Interviewer: The target is bacterial Dopa 4,5-dioxygenase: MPHFPDYHAHVYFDPEEAEEAGALCKAMKDSLGIAMGRVHSRPVGPHPRGSCQMTIPADRIGEALEWMMLNRGRFTVFCHGNSGNDLADHTAHVMWLGPSEALDISQFLPR

The starting antibody Fv is: VH: QVQLVQSGAEVKKPGASVKVSCKGSGYDFAVHYIHWVRQAPGQRLEWIGEIFAKGDIIKYNQKFKGRVTLTVDISASTAYMELSSLRSEDTAVYYCARPNFLLETDGKGIWGQGTLVTVSS VL: DVVMTQSPLSLPVTPGEPASISCRSSQSLLDDYDDNFLNWYLQKPGQSPQLLIYGDSYRASGVPDRFSGSGSGTDFTLKISRVEAEDVGVYYCMQDLPGPYTFGQGTKVEIK

Modelled complex:
């Protein structure tokens, strides 16, 4: 039934906020049992700021969204589905908790 | 300044309990993890567990489960580690620490000064 | 639990010479971004441990550039290009994968 096997949620932060954002992501992992990536203090990939990736199984997305609504505080979260089409996943299959931000999608464009 | 200040040294007999305090200042205590680590004389560092007050999250190293209790008093910005049924091999310096596992933060490290607990028969 | 194994356990050095410490983990510490969950700490005599290197190769703030970390997966190395007298103490590798965090046995670095 789900079109996306899993989702990514990227928590965005400024460099001075990295420890607090890391603790937020770790709390999400500890509460929900979902995978947490490394805390990147600088932009990587398409992301406009420091970020930390959470990988959310499709059957946990509702629970994860509720957790983030309750707990993210001031941190913007970019969430997207993973369909196998990176461009669509970063442009169309997206949701934002908080204000949206510009992504660098150039790496996903056709040659 | 961000600081963690621990309670003083303790001498205990086998079978007793000890409760070590760790008071934080200079940061929002509720939104950071506190880890507990110990070091017996001449031995490696050993992770005891961690606590995150905002999320009501407590995790223990399985080695200590059943004997250790971690708590936090947010209003006092103080974390506590209580270890029960003490044995001579529990003689160690006990540290609290705020983790900086991935971060380019201040190079001072965010560890308490350590609390020596001596268990003697 | 992830077992961390350091070598050597004792490392007498002469100031000005290089030093190298090895750390091996019982399972891969690599994440999906090609970063490693491996850290190095120094505990100087009479002090709390201090972070030197995080994520295998990133120096913590204030750490001199004579310290460098390298390796990946299960095999890691801390190098000191020119040992100074202030570098004495016990060096620990530590892994921070989910689950219990574990440390190596420590490598005691001391002046010959």
């Amino acid at each position: 039934m789900p079109h996306f096997p899993d989702y990514h949620a990227h928590v965005y932060f400024d460099p001075e906020e990295a420890e607090e954002a890391g603790a937020l992501c770790k709390a999400m992992k500890d509460s929900l049992g979902i995978a947490m990536g490394r805390v990147h203090s600088r932009p990587v990939g398409p992301h406009p700021r420091g970020s930390c990736q959470m990988t959310i199984p499709a059957d946990r997305i509702g629970e994860a969204l509720e957790w983030m609504m309750l707990n993210r505080g001031r941190f913007t979260v970019f969430c997207h589905g993973n369909s196998g089409n990176d461009l669509a996943d970063h442009t169309a299959h997206v949701m934002w908790l908080g204000p949206s931000e510009a992504l660098d999608i150039s790496q996903f464009l056709p040659r | 300044q961000v600081q963690l200040v621990q309670s003083g040294a303790e001498v205990k007999k086998p079978g007793a309990s000890v409760k070590v305090s760790c008071k934080g200042s200079g940061y929002d205590f509720a939104v950071h993890y506190i880890h507990w680590v110990r070091q017996a004389p001449g031995q490696r560092l050993e992770w005891i567990g961690e606590i995150f007050a905002k999320g009501d999250i407590i995790k223990y190293n399985q080695k200590f489960k059943g004997r250790v209790t971690l708590t936090v008093d947010i209003s006092a910005s103080t974390a506590y580690m209580e270890l029960s049924s003490l044995r001579s091999e529990d003689t160690a310096v006990y540290y609290c620490a705020r983790p900086n596992f991935l971060l380019e933060t201040d190079g001072k490290g965010i560890w308490g000064q350590g609390t020596l607990v001596t268990v003697s028969s | 639990d992830v077992v961390m194994t350091q070598s050597p356990l004792s490392l007498p050095v002469t100031p000005g010479e290089p030093a190298s410490i090895s750390c091996r983990s019982s399972q891969s510490l690599l994440d999906d971004y090609d970063d490693n969950f491996l850290n190095w700490y120094l505990q100087k005599p009479g002090q709390s441990p201090q972070l030197l290197i995080y994520g295998d190769s990133y120096r913590a703030s204030g750490v001199p550039d004579r310290f460098s970390g390298s390796g990946s997966g299960t095999d890691f190395t801390l190098k000191i290009s020119r040992v100074e007298a202030e570098d004495v103490g016990v060096y620990y590798c530590m892994q921070d994968l989910p689950g219990p965090y574990t440390f190596g046995q420590g490598t005691k670095v001391e002046i010959k």

Every structure and outcome discussed here is predicted, and none is measured.

Numbering each chain sequentially, what does heavy Y33L do in CDR-H1?

Designer: It is predicted to impair binding severely. Heavy Tyr33 rests against target Ala23 and Lys26 and hydrogen-bonds to target Asp30 and the Ala27 backbone. Leucine cannot make those bonds, and the variant has no reliable placement.

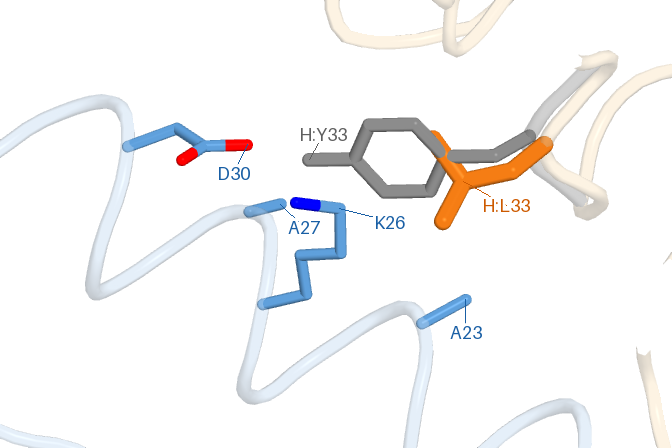
Heavy Y33L is overlaid on the parent's pose, with the old side chain gray, the new one orange, and target Ala23, Lys26, Ala27 and Asp30 blue. The close-ups each come from a single predicted structure, whose polar contacts are dashed; some don't hold up in repeat predictions, and the text doesn't count them.

Interviewer: And heavy Y33V?

Designer: Predicted affinity decreases sharply, again without a dependable pose. Valine lacks both the ring and the hydroxyl, so hydrophobicity alone seems insufficient against this target helix.

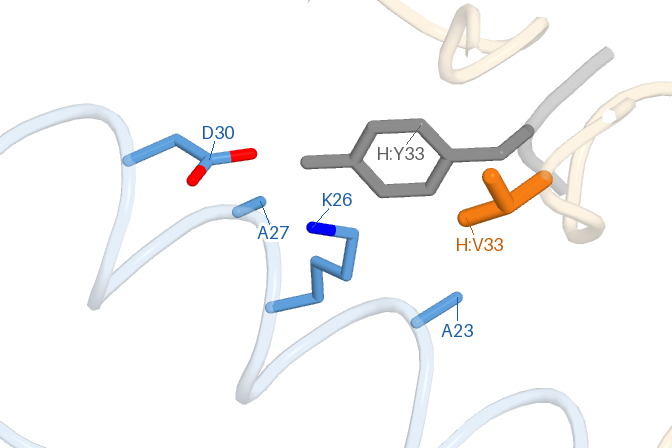
Heavy Y33V is shown with target Ala23, Lys26, Ala27 and Asp30.

Interviewer: What about heavy Y33D/F52Y/L102Y/T105Y?

Designer: The predicted effect is strongly negative. In the parent, heavy Phe52, Leu102 and Thr105 touch target Ala27, Arg38 and Glu19, respectively, but the variant's contacts are uncertain. Replacing heavy Tyr33 with an acid near target Asp30 is a plausible cause, though the edits cannot be separated.

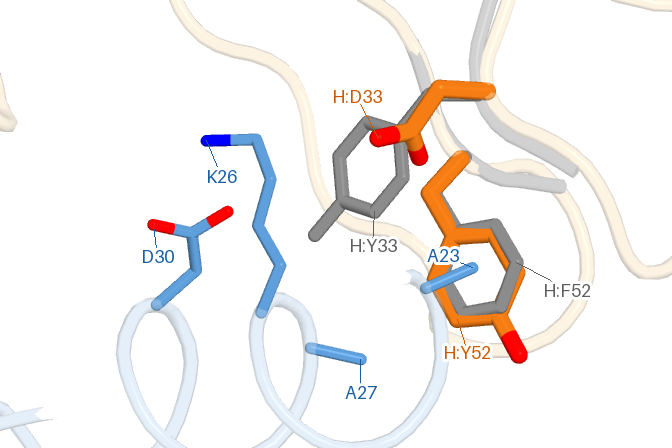
Heavy Y33D/F52Y is overlaid on the parent's pose beside target Ala23, Lys26, Ala27 and Asp30.

Interviewer: How does heavy E50R fare in CDR-H2?

Designer: It is predicted to bind far more weakly. Heavy Glu50 forms a salt bridge with target Lys26, although it also lies near the negative Asp30. Arginine may repel that lysine or crowd the site, but there is no trustworthy pose to tell which.

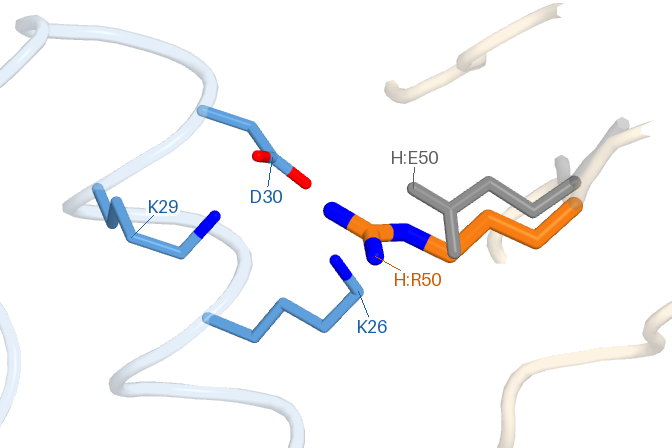
Heavy E50R is overlaid on the parent's pose near target Lys26, Lys29 and Asp30.

Interviewer: In the same loop, what does heavy G55L do?

Designer: Predicted affinity increases greatly. Glycine makes no lasting contact, whereas leucine lies against target Trp67 and Asn71, probably burying nonpolar surface that was left uncovered. This variant becomes the parent.

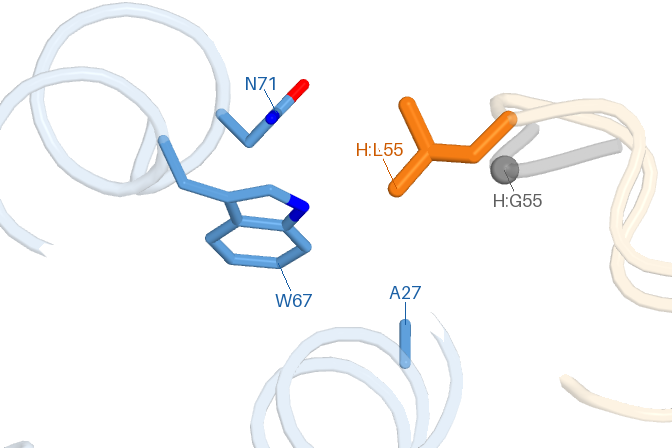
Heavy G55L is shown with target Ala27, Trp67 and Asn71.

Interviewer: What about heavy L102T in CDR-H3?

Designer: It is expected to enhance affinity and is carried forward. In this parent, leucine only grazes target Met36 and Val39, while threonine settles against Val39. The shorter side chain may fit this target loop more easily.

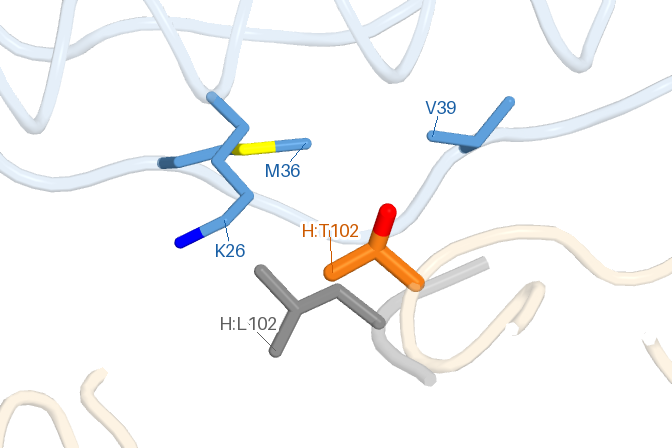
Heavy L102T appears beside target Lys26, Met36 and Val39.

Interviewer: And heavy T102K at that position?

Designer: Predicted affinity is essentially unchanged. Lysine trades the packing against target Val39 for Met36 and Gly37, with hydrogen bonds to the Met36 and Val39 backbones. Heavy Glu104 and Thr105 also gain contacts. These additions do not explain the flat result, and threonine stays.

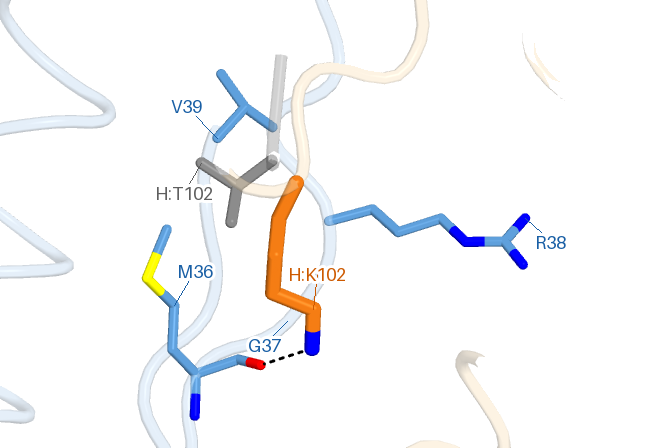
Heavy T102K is shown along target Met36, Gly37, Arg38 and Val39.

Interviewer: What does heavy F52Y do by itself?

Designer: The predicted effect is neutral. Either ring covers target Ala23 and Ala27, so the hydroxyl appears to add little. The parent keeps phenylalanine.

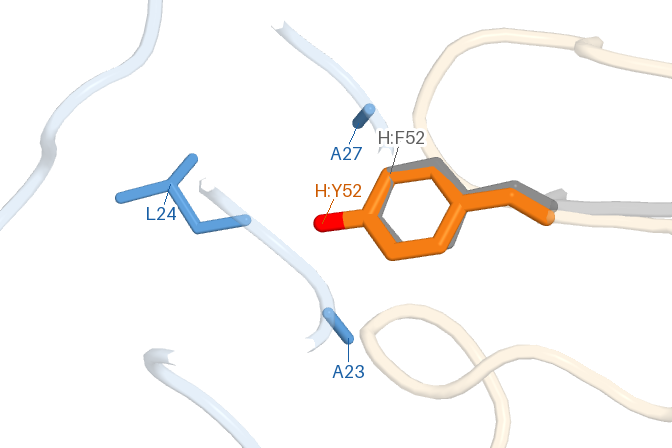
Heavy F52Y appears with target Ala23, Leu24 and Ala27.

Interviewer: How about heavy L55G?

Designer: It is expected to reduce affinity greatly. The packing against target Trp67 and Asn71 disappears, and a new contact between light Asp32 and target Ala35 evidently cannot compensate. Leucine stays.

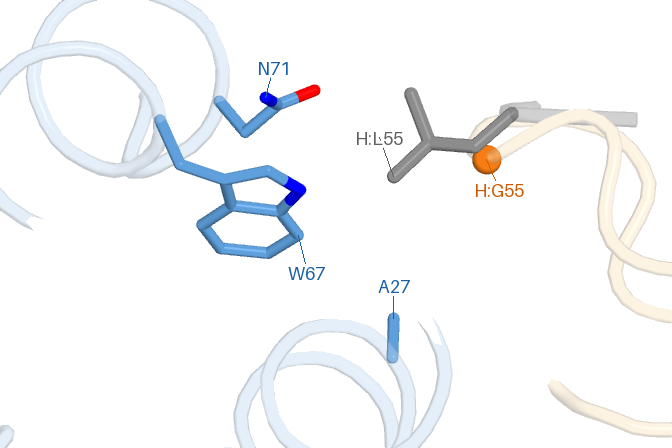
Heavy L55G is shown near target Ala27, Trp67 and Asn71.

Interviewer: What happens with heavy F29I/T102K/T105E?

Designer: This variant is predicted to bind more tightly and becomes the parent. Heavy Lys102 lies along target Met36, Gly37 and Arg38, and both it and heavy Glu104 pair backbone to backbone with target Val39. Light Tyr33 gains contact with target Ala35. Heavy positions 29 and 105 make no persistent contact before or after, and T102K alone is neutral, so no single edit earns the credit.

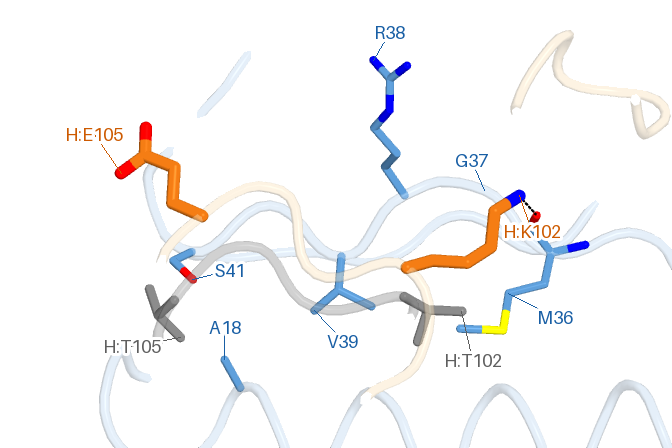
Heavy T102K/T105E appears with target Met36, Gly37, Arg38, Val39 and Ser41.

Interviewer: What does heavy E50Q do?

Designer: Predicted affinity holds about level, and glutamate stays. Glutamine gives up the salt bridge to target Lys26 but also removes the like charge beside Asp30, only brushing both. Those changes may cancel, which suggests that arginine's penalty involves more than a lost bridge.

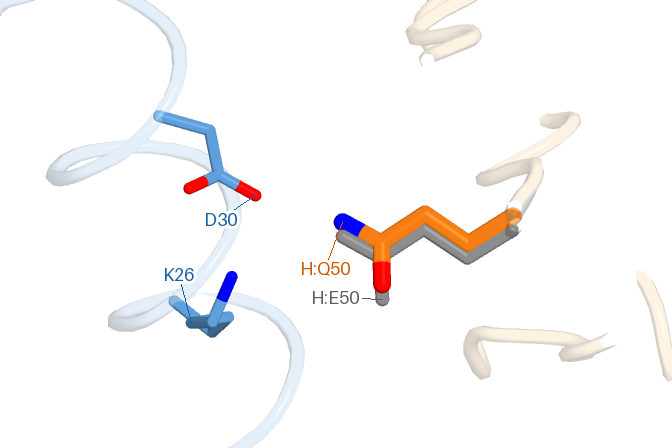
Heavy E50Q is shown with target Lys26 and Asp30.

Interviewer: And heavy L103N in CDR-H3?

Designer: It is predicted to impair binding and is not kept. Leucine touches target Glu19 and Val39, while asparagine retains only Val39. Heavy Arg98 loses its salt bridge to target Glu19, and heavy Lys102 its bond to target Met36, although heavy Phe101 gains packing. A nonpolar side chain here may help seat the loop.

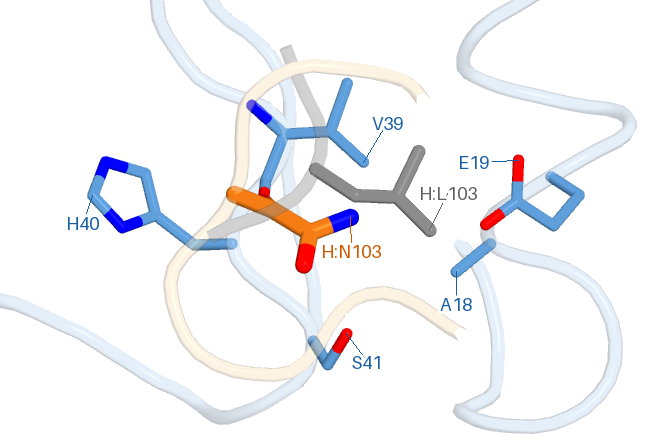
Heavy L103N appears among target Ala18, Glu19, Val39, His40 and Ser41.

Interviewer: What about heavy V31A/F101G with light Y33W?

Designer: Predicted affinity decreases steeply, and the variant cannot be placed reliably. In the parent, heavy Val31 touches target Glu20, and heavy Phe101 touches target Lys26. Light Tyr33, in CDR-L1, covers target Ala35 through Gly37 and hydrogen-bonds to Gln53 and Thr55. The heavy edits remove packing surface, while tryptophan adds bulk and lacks the hydroxyl, so any could contribute.

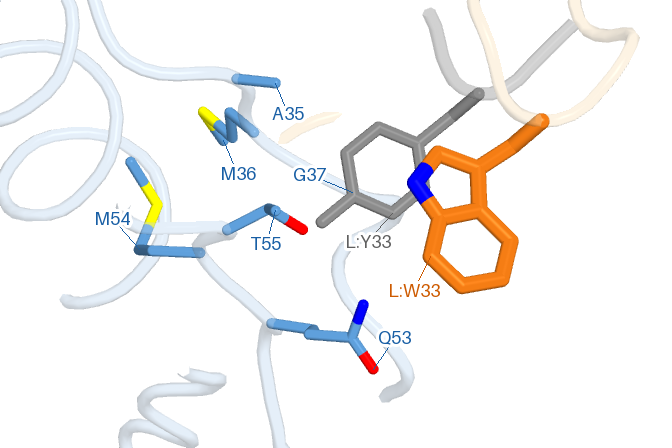
Light Y33W is overlaid on the parent's pose beside target Ala35, Met36, Gly37, Gln53 and Thr55.

Interviewer: How does heavy K102D/L103N with light P98Q fare?

Designer: It is predicted to bind about as well as the parent, which stays. Heavy Asp102 shifts to target Ala18, Glu19 and Ser41, making hydrogen bonds despite the nearby like charge. Heavy Asn103 only skims the target, and light position 98 loses a faint touch on target Lys29. The rearranged contacts may offset the cost of L103N.

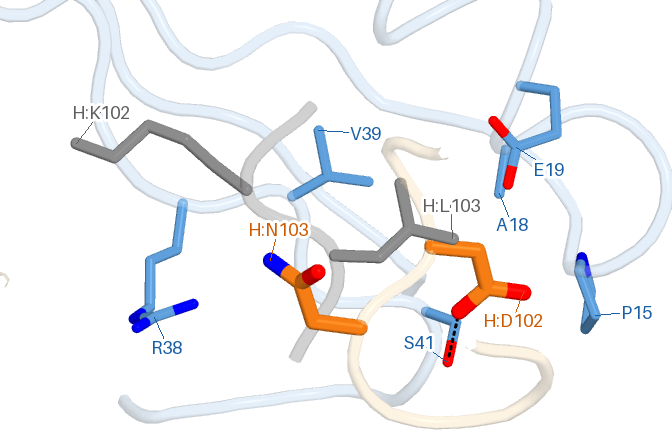
Heavy K102D/L103N is shown with the parent overlaid on the new pose, near target Ala18, Glu19, Arg38, Val39 and Ser41.

Interviewer: And heavy L103I?

Designer: No real change in affinity is expected. Isoleucine keeps the contacts with target Glu19 and Val39 and adds Ala18, so either branched nonpolar side chain seems to serve. Leucine remains.

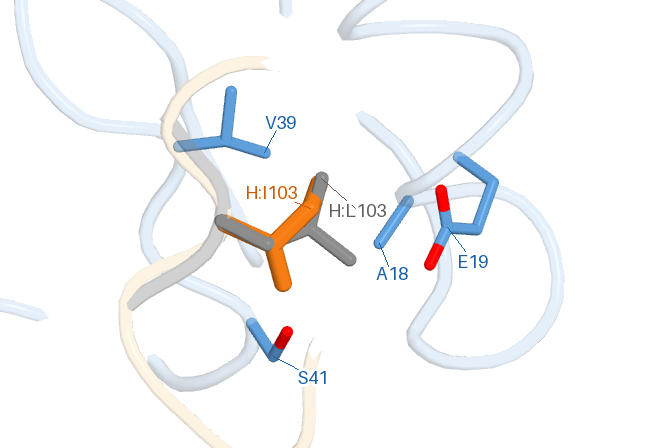
Heavy L103I appears beside target Ala18, Glu19, Val39 and Ser41.

Interviewer: What about heavy I34M/F52Y/K54R with light F37L?

Designer: The predicted effect is positive, and the edits are kept. Heavy Lys54 hardly reaches target Asn71, whereas arginine rests against it and hydrogen-bonds to its backbone. Heavy Tyr52 retains the alanine contacts, heavy Lys102 loses its packing against target Met36, and heavy position 34 and light position 37 still make no stable contact. Arginine's reach is a plausible explanation, but no variant isolates it.

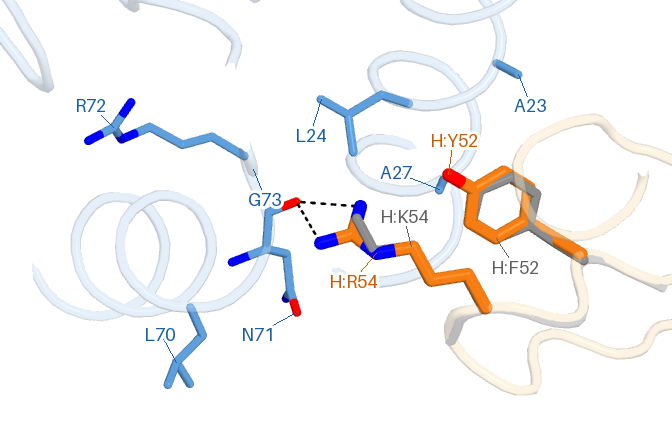
Heavy F52Y/K54R is shown with target Ala23, Ala27, Leu70, Asn71 and Arg72.

Interviewer: Which design is best overall?

Designer: That variant, which is predicted to bind far more tightly than the start, with a confidently modelled interface. It carries heavy F29I/I34M/F52Y/K54R/G55L/L102K/T105E and light F37L: VH: QVQLVQSGAEVKKPGASVKVSCKGSGYDIAVHYMHWVRQAPGQRLEWIGEIYARLDIIKYNQKFKGRVTLTVDISASTAYMELSSLRSEDTAVYYCARPNFKLEEDGKGIWGQGTLVTVSS VL: DVVMTQSPLSLPVTPGEPASISCRSSQSLLDDYDDNLLNWYLQKPGQSPQLLIYGDSYRASGVPDRFSGSGSGTDFTLKISRVEAEDVGVYYCMQDLPGPYTFGQGTKVEIK

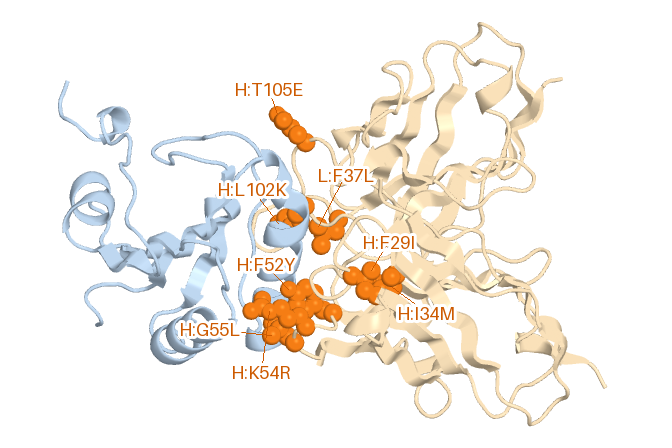
The whole final complex shows the target in pale blue and the binder in pale orange, with side chains that differ from the start as orange spheres.

Interviewer: What does this target want from a binder?

Designer: The predictions favor tyrosine at heavy 33, packing and hydrogen-bonding along the target helix from Ala23 to Asp30, and leucine at heavy 55 against target Trp67 and Asn71. Heavy 52 accepts phenylalanine or tyrosine, heavy 50 accepts glutamate or glutamine, and arginine at heavy 54 may help.

Around target Val39, they favor threonine or lysine at heavy 102 and leucine or isoleucine at heavy 103. Heavy Val31, heavy Phe101 and light Tyr33 look worth preserving, though the evidence covers them only as a group. The predictions argue against leucine or valine at heavy 33, arginine at heavy 50, glycine at heavy 55, and asparagine as a lone edit at heavy 103.